Side-chain changes in a nanobody modelled against a YbjN domain protein

The starting design is a 118-residue nanobody whose three binding loops, CDR1 to CDR3, sit against strands and loops of a YbjN domain-containing protein from Oscillospiraceae.

Target sequence: MIFQATQEIYDAMIAADLKCRIQESDESSAVTAGIRGDNCDFDILFISRDNDADASMRIFNIAKFPADKMPAVCVAVNECNGKYRYLRFTADDDNTVTAAYDFAVNTENIGKSAVELCMRAMNIVDECYPIIMKAIYS

Starting nanobody: QVQLVQSGGGLVQAGGSLRLSCAASVRDVFYSRMGWYRQAPGKQRELVADITNNGSTDYADSGKGRFTISRDNAKNTVYLQMNRLKPEDTAVYYCHARIYDWDPERAWGQGTQVTVSS

A model of the two together, with the target as the first chain:
Amino acid sequence: MIFQATQEIYDAMIAADLKCRIQESDESSAVTAGIRGDNCDFDILFISRDNDADASMRIFNIAKFPADKMPAVCVAVNECNGKYRYLRFTADDDNTVTAAYDFAVNTENIGKSAVELCMRAMNIVDECYPIIMKAIYS
Amino acid sequence: QVQLVQSGGGLVQAGGSLRLSCAASVRDVFYSRMGWYRQAPGKQRELVADITNNGSTDYADSGKGRFTISRDNAKNTVYLQMNRLKPEDTAVYYCHARIYDWDPERAWGQGTQVTVSS
Repeated sequence: MIFQATQEIYDAMIAADLKCRIQESDESSAVTAGIRGDNCDFDILFISRDNDADASMRIFNIAKFPADKMPAVCVAVNECNGKYRYLRFTADDDNTVTAAYDFAVNTENIGKSAVELCMRAMNIVDECYPIIMKAIYS
Repeated sequence: QVQLVQSGGGLVQAGGSLRLSCAASVRDVFYSRMGWYRQAPGKQRELVADITNNGSTDYADSGKGRFTISRDNAKNTVYLQMNRLKPEDTAVYYCHARIYDWDPERAWGQGTQVTVSS
């Protein structure tokens, strides 16, 4: 099932000449966009589960790290969170780094908002990647 | 909820090979990381290998060069080919999946014993 926010985000992304696709899961629908940055490549997902005109933006697997590096990576993601707006970085319990943004329920013009967020996320994640890598490998 | 069903495992002589399989329940997913962890008696569970649905792989040093992980996305199934097995590879092997969706999920398989005799 393709939820309304997924369709709105997809249409806005296409109108902005951003390559993306729609995916469906058992419980959700998503717009997926592949991004090439100066320091890293990543996929952005805009996931919707219902028609409450919201979405969750997720960038999974920005980095993977050994369990003994969890403290250093937590410090690095905290630095990223302090430097940049919008995105929330976490060091997850599977030893990966995720970036996230949650749209409010009933976000007006969620498609335009998602395009803007996509552009900002491209820069933020690319700038944060070296900070995270330094924590993993130093 | 995702269910993981493992097959393979058993007893093998040192130097032999085994192939483990893990099938996710019938479920469409956006993005996932699937693979194996193992736990020997008295030890902590450790990563062996994993693979994402885009084909990106990660291998623990202990099996690097001997173990190969692969994935059939059409069947939501991952395979671990273990070659040149050693007695220290003896452990219970657990399939693991991390599902990246609105509500992220983790799932574990039931475990399968791998025993490598000298």

Residues are numbered sequentially along each chain, not by an antibody scheme. The nanobody's Phe30 and Trp102 lie on either side of target Ile47, its Tyr31 and Tyr100 meet target Phe60, and several charged side chains form salt bridges. All structures here, and the effects of every change, are inferred by computation rather than measured.

Each mutant is built on and compared with the baseline, the best design so far. Changes carry forward only when a mutant becomes the baseline.

Mutant 1. Problem: Phe30 in CDR1 rests against target Gln23, Glu24, Ser25, Ser28, Ser29, Ala30, Leu45 and Ile47. What does Phe30Thr do? Solution: The mutant is expected to be a weaker binder. No reliable pose emerges, but threonine is probably too small to cover the ring's broad, partly hydrophobic patch.

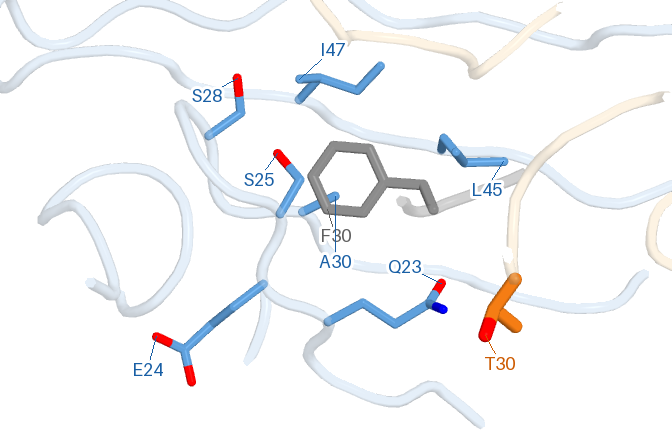
Phe30Thr overlaid on the baseline pose near target Leu45 and Ile47, with the old side chain gray, the new one orange and target residues blue. Only one of the repeated predictions is pictured each time, with dashes for its possible hydrogen bonds; the text counts only contacts that most of the models share.

Mutant 2. Problem: Arg33 in CDR1 hydrogen-bonds to target Asn61 near the like-charged Lys64, and Asp103 in CDR3 forms a salt bridge with target Arg49. How does Arg33Asn + Asp103Gly fare? Solution: The pair is predicted to destabilize the complex, and its placement is uncertain. Losing the salt bridge may contribute, but the two effects cannot be separated here.

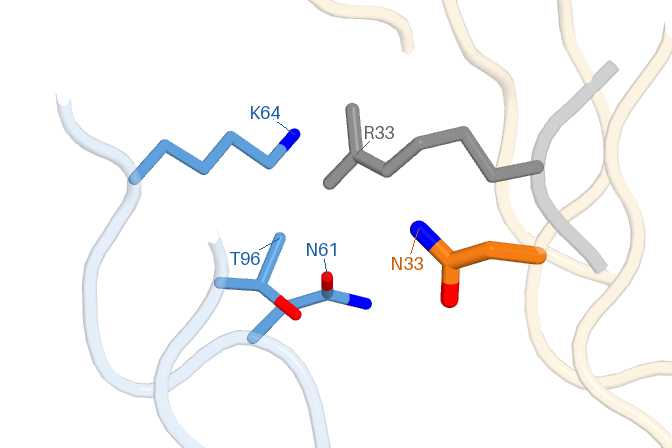
Arg33Asn with target Asn61, Lys64 and Thr96.

Mutant 3. Problem: Asp58 in CDR2 lies against target Lys64 and pairs with its charge. What follows from Asp58Glu? Solution: This is a predicted loss, with no dependable pose. The charge is preserved, so the extra length may be responsible, though no contacts confirm it.

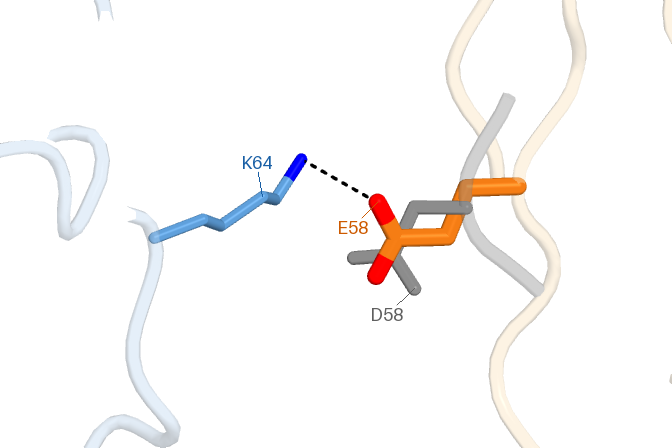
Asp58Glu with target Lys64.

Mutant 4. Problem: Tyr31 in CDR1 touches target Phe60 and hydrogen-bonds to Asn61. What is the effect of Tyr31Phe? Solution: A weaker binder is expected, and its position is unresolved. Only the hydroxyl is removed, suggesting that this site needs a polar group as well as a ring.

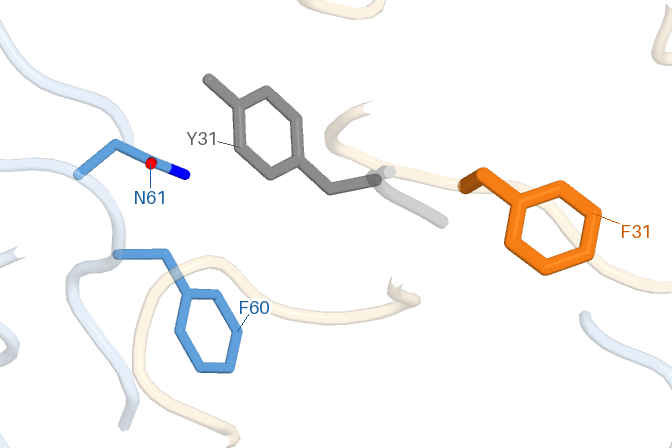
Tyr31Phe overlaid on the baseline pose beside target Phe60 and Asn61.

Mutant 5. Problem: Asp50 in CDR2 also forms a salt bridge with target Lys64. How does Asp50Asn compare? Solution: It is predicted to destabilize the complex, leaving no trustworthy pose. Asparagine is similar in size but neutral, so the negative charge probably matters.

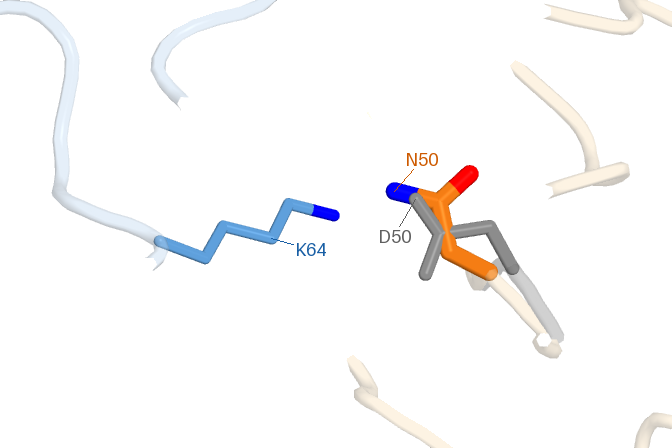
Asp50Asn overlaid on the baseline pose beside target Lys64.

Mutant 6. Problem: Asp28 in CDR1 sits near the like-charged target Asp26, while Arg33 bonds to target Asn61 close to Lys64. What happens with Asp28Phe + Arg33Asn? Solution: The result is a predicted gain and becomes the baseline. Phe28 lies along target Gln23, Glu24 and Ser25, Asn33 hydrogen-bonds to target Asp94, and the nanobody's Thr52 now meets target Asn61 and Lys64. Relief of repulsion at both sites plausibly helps, though neither change can be credited alone.

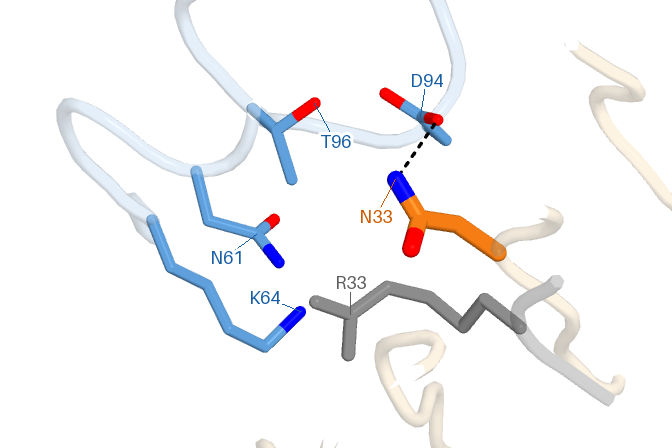
Arg33Asn with target Asn61, Lys64, Asp94 and Thr96.

Mutant 7. Problem: Asp103 still pairs with target Arg49. What does Asp103Gly do by itself? Solution: The mutant is expected to be a much weaker binder and has no reliable placement. Glycine removes the salt bridge and may loosen CDR3, which could also account for mutant 2.

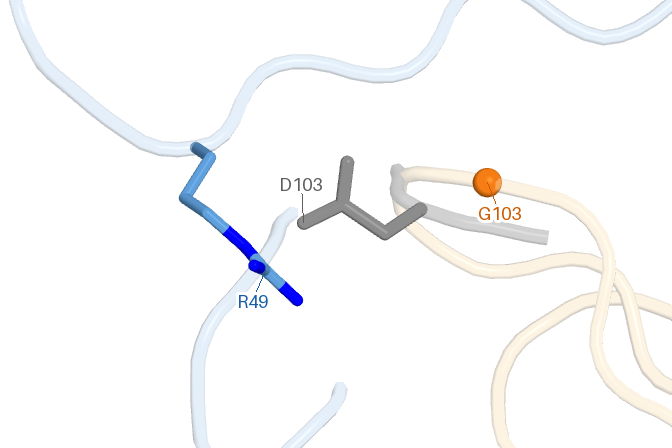
Asp103Gly with target Arg49.

Mutant 8. Problem: Trp102 in CDR3 covers target Ile47, Ser48, Arg49, Ala55 and Ser56. How does Trp102Met fare? Solution: A loss is predicted. Methionine keeps these contacts except Ala55 and adds a backbone hydrogen bond to target Arg58. The nanobody's Asp101 trades its bond to target Ser25 for a salt bridge with Arg49. A flexible chain probably fills this site less well than a broad, rigid ring.

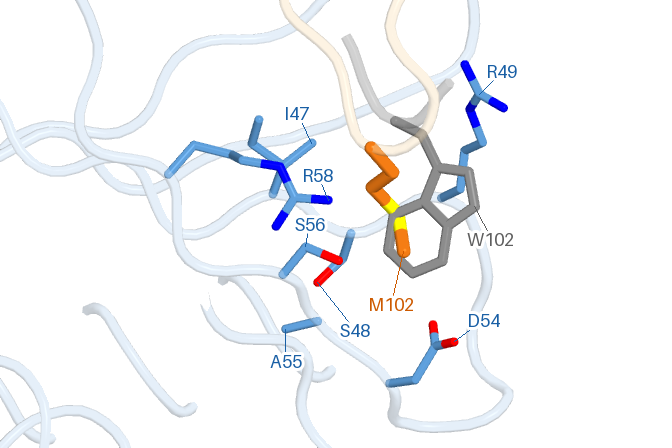
Trp102Met with target Ile47, Arg49, Ala55 and Arg58.

Mutant 9. Problem: Phe30 spans the target patch from Gln23 to Leu45 and Ile47. What comes of Phe30Ser? Solution: The change is predicted to destabilize the complex greatly, and no convincing pose remains. As with threonine, a small polar side chain likely leaves the hydrophobic surface uncovered.

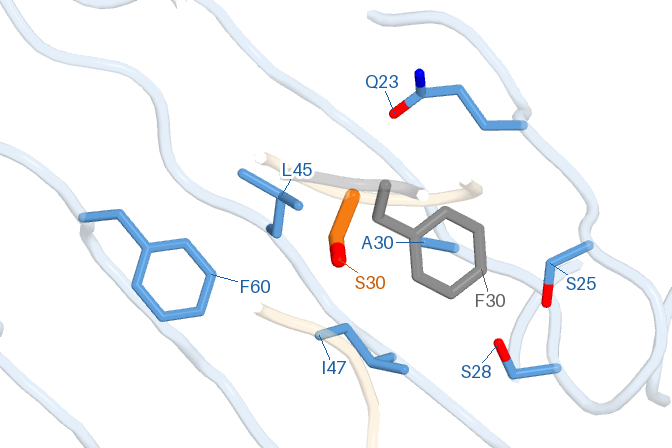
Phe30Ser with target Ala30, Leu45 and Ile47.

Mutant 10. Problem: Trp102 occupies the target site around Ile47 and Arg49, while Pro104 in CDR3 makes no lasting target contact. What does Trp102Val + Pro104Ser do? Solution: This mutant is expected to be a weaker binder. Val102 makes a backbone hydrogen bond to target Arg58 but loses Ser48 and Ala55, and Ser104 finds no steady partner. The nanobody's Phe28 also slips off target Gln23 and Ser25. Reduced coverage would fit mutant 8, though removing proline may also relax the loop.

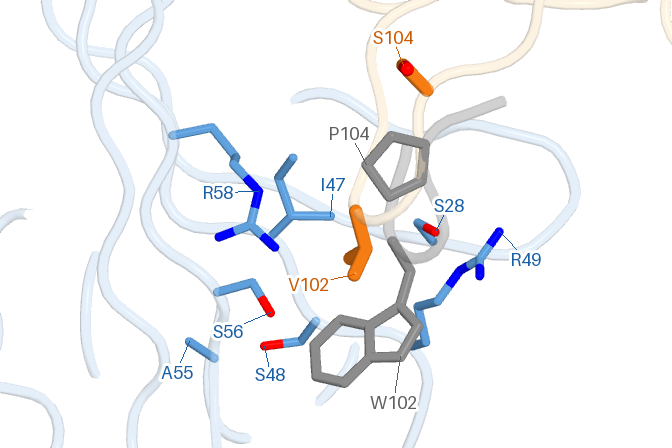
Trp102Val + Pro104Ser with target Ile47, Ser48, Arg49 and Arg58.

Mutant 11. Problem: Phe30 covers target Leu45 and Ile47, and Tyr31 meets target Phe60 and Asn61. What is the effect of Phe30Arg + Tyr31Ser? Solution: The predicted loss is large, with the pose left uncertain. Both rings disappear and a charge is introduced at a partly hydrophobic site, so either change could be responsible.

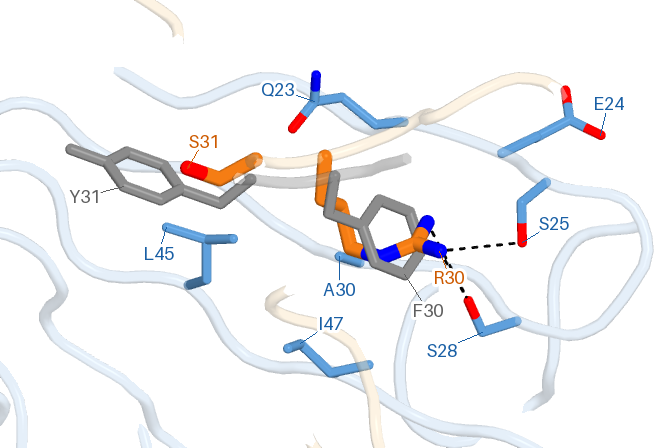
Phe30Arg + Tyr31Ser with target Gln23, Ala30, Leu45 and Ile47.

Mutant 12. Problem: Tyr31 contacts target Phe60 and Asn61, and Thr52 in CDR2 rests on target Asn61 and Lys64. How does Tyr31Trp + Thr52Gln compare? Solution: A much weaker binder is expected, without a dependable pose. Two larger side chains may crowd target Asn61, and tryptophan lacks tyrosine's hydroxyl, but neither change is tested alone.

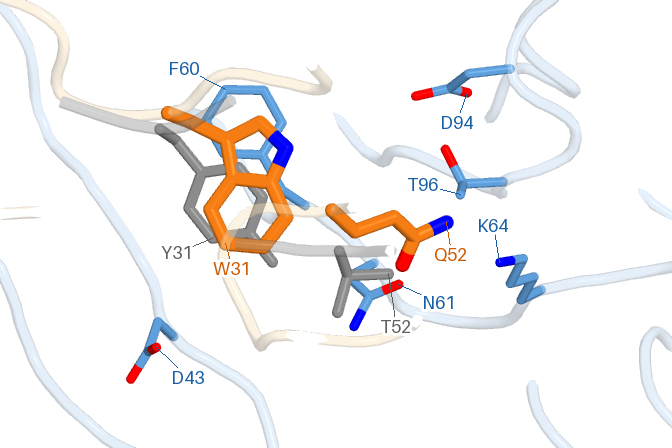
Tyr31Trp + Thr52Gln with target Phe60, Asn61 and Lys64.

Mutant 13. Problem: Tyr100 in CDR3 leans on target Phe60 and hydrogen-bonds to Asp92 and Asp94. What follows from Tyr100Val? Solution: The change is predicted to stabilize the complex greatly, and this mutant becomes the baseline. Valine keeps the Phe60 contact and gives up both hydrogen bonds. The nanobody's Tyr31 now bonds to target Asp94, and its Arg27 and Phe28 gain backbone hydrogen bonds with target Asp26. Its Phe28 leaves target Gln23, and its Thr52 leaves target Asn61. The smaller side chain may give Tyr31 room and let CDR1 settle.

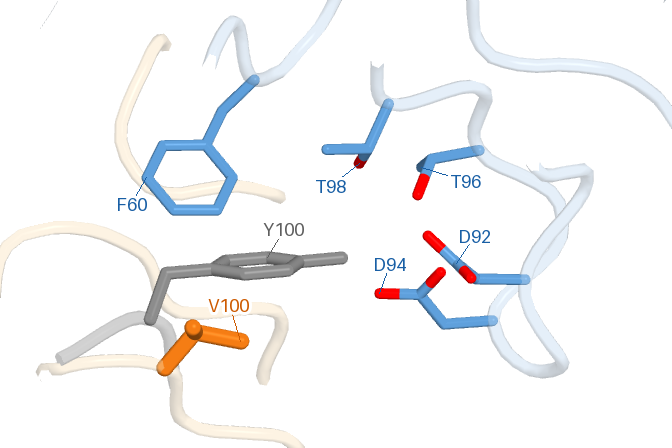
Tyr100Val with target Phe60, Asp92 and Asp94.

Mutant 14. Problem: Tyr31 now rests on target Phe60 and Asn61 and hydrogen-bonds to Asp94 and Thr96. What does Tyr31Val do? Solution: It brings a large predicted loss. Val31 makes no steady target contact. The nanobody's Asn33 and Thr52 pick up target Asn61, but its Arg27 and Phe28 lose the new bonds to target Asp26, and its Phe30 leaves target Ile47. Tyrosine's reach and hydroxyl appear to hold the whole loop in place.

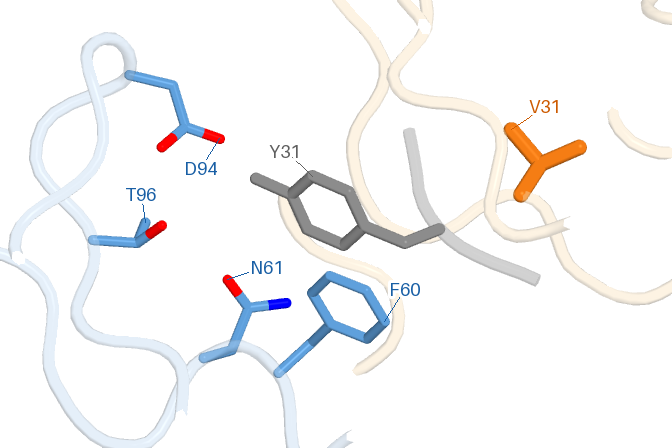
Tyr31Val with target Phe60, Asn61, Asp94 and Thr96.

Mutant 15. Problem: Phe28 lies on target Glu24 and Ser25 and bonds through its backbone to Asp26, while Val29 in CDR1 only grazes target Ser25. How does Phe28Glu + Val29Phe fare? Solution: The pair is predicted to destabilize the complex severely, and no reliable pose is found. Glutamate may be repelled by target Glu24, Asp26 and Glu27, or the bulkier Phe29 may distort the loop.

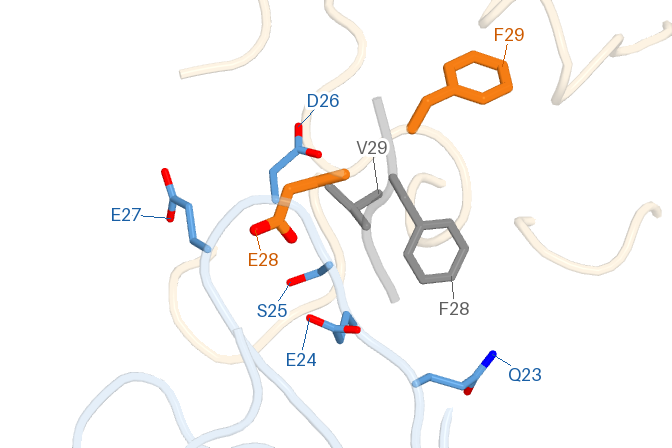
Phe28Glu + Val29Phe overlaid on the baseline pose beside target Gln23 through Glu27.

The best design overall is mutant 13, carrying Asp28Phe + Arg33Asn + Tyr100Val. It is expected to be a much stronger binder than the starting design, and its interface is modelled with confidence.

Final nanobody: QVQLVQSGGGLVQAGGSLRLSCAASVRFVFYSNMGWYRQAPGKQRELVADITNNGSTDYADSGKGRFTISRDNAKNTVYLQMNRLKPEDTAVYYCHARIVDWDPERAWGQGTQVTVSS

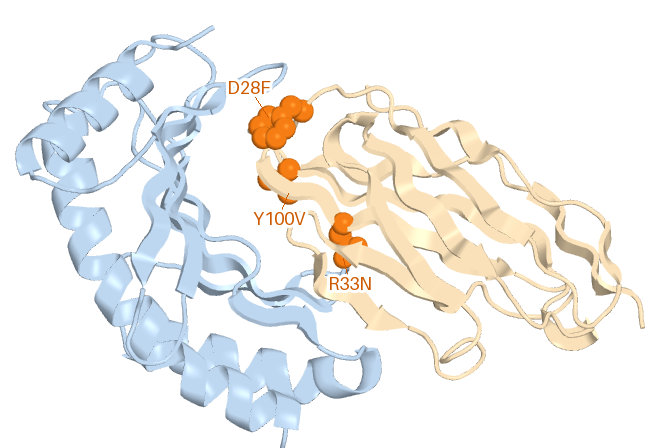
The final complex, with the target pale blue, the nanobody pale orange and the side chains that differ from the start as orange spheres.

For this target, the predictions favor three aromatic anchors on the nanobody: Phe30 over target Leu45 and Ile47, Trp102 over target Ile47, Arg49 and Ala55, and Tyr31 on target Phe60 with its hydroxyl near Asp94 and Thr96. Position 100 does better with compact valine than with another tyrosine.

They also favor matched charges, with the nanobody's Asp50 facing target Lys64 and its Asp103 facing target Arg49. Aspartate is preferred to glutamate at nanobody position 58, although its Lys64 contact is absent from the final model. The nanobody's Arg98 and Arg106 pair with the target's acidic Asp92 to Asp94 stretch but remain untested. Neutral Phe28 and Asn33 are favored as a pair.

The predictions argue against shrinking the aromatic anchors, removing Tyr31's hydroxyl or neutralizing Asp50 or Asp103. More tentatively, they discourage an acid at position 28 beside target Asp26, and added bulk around target Asn61.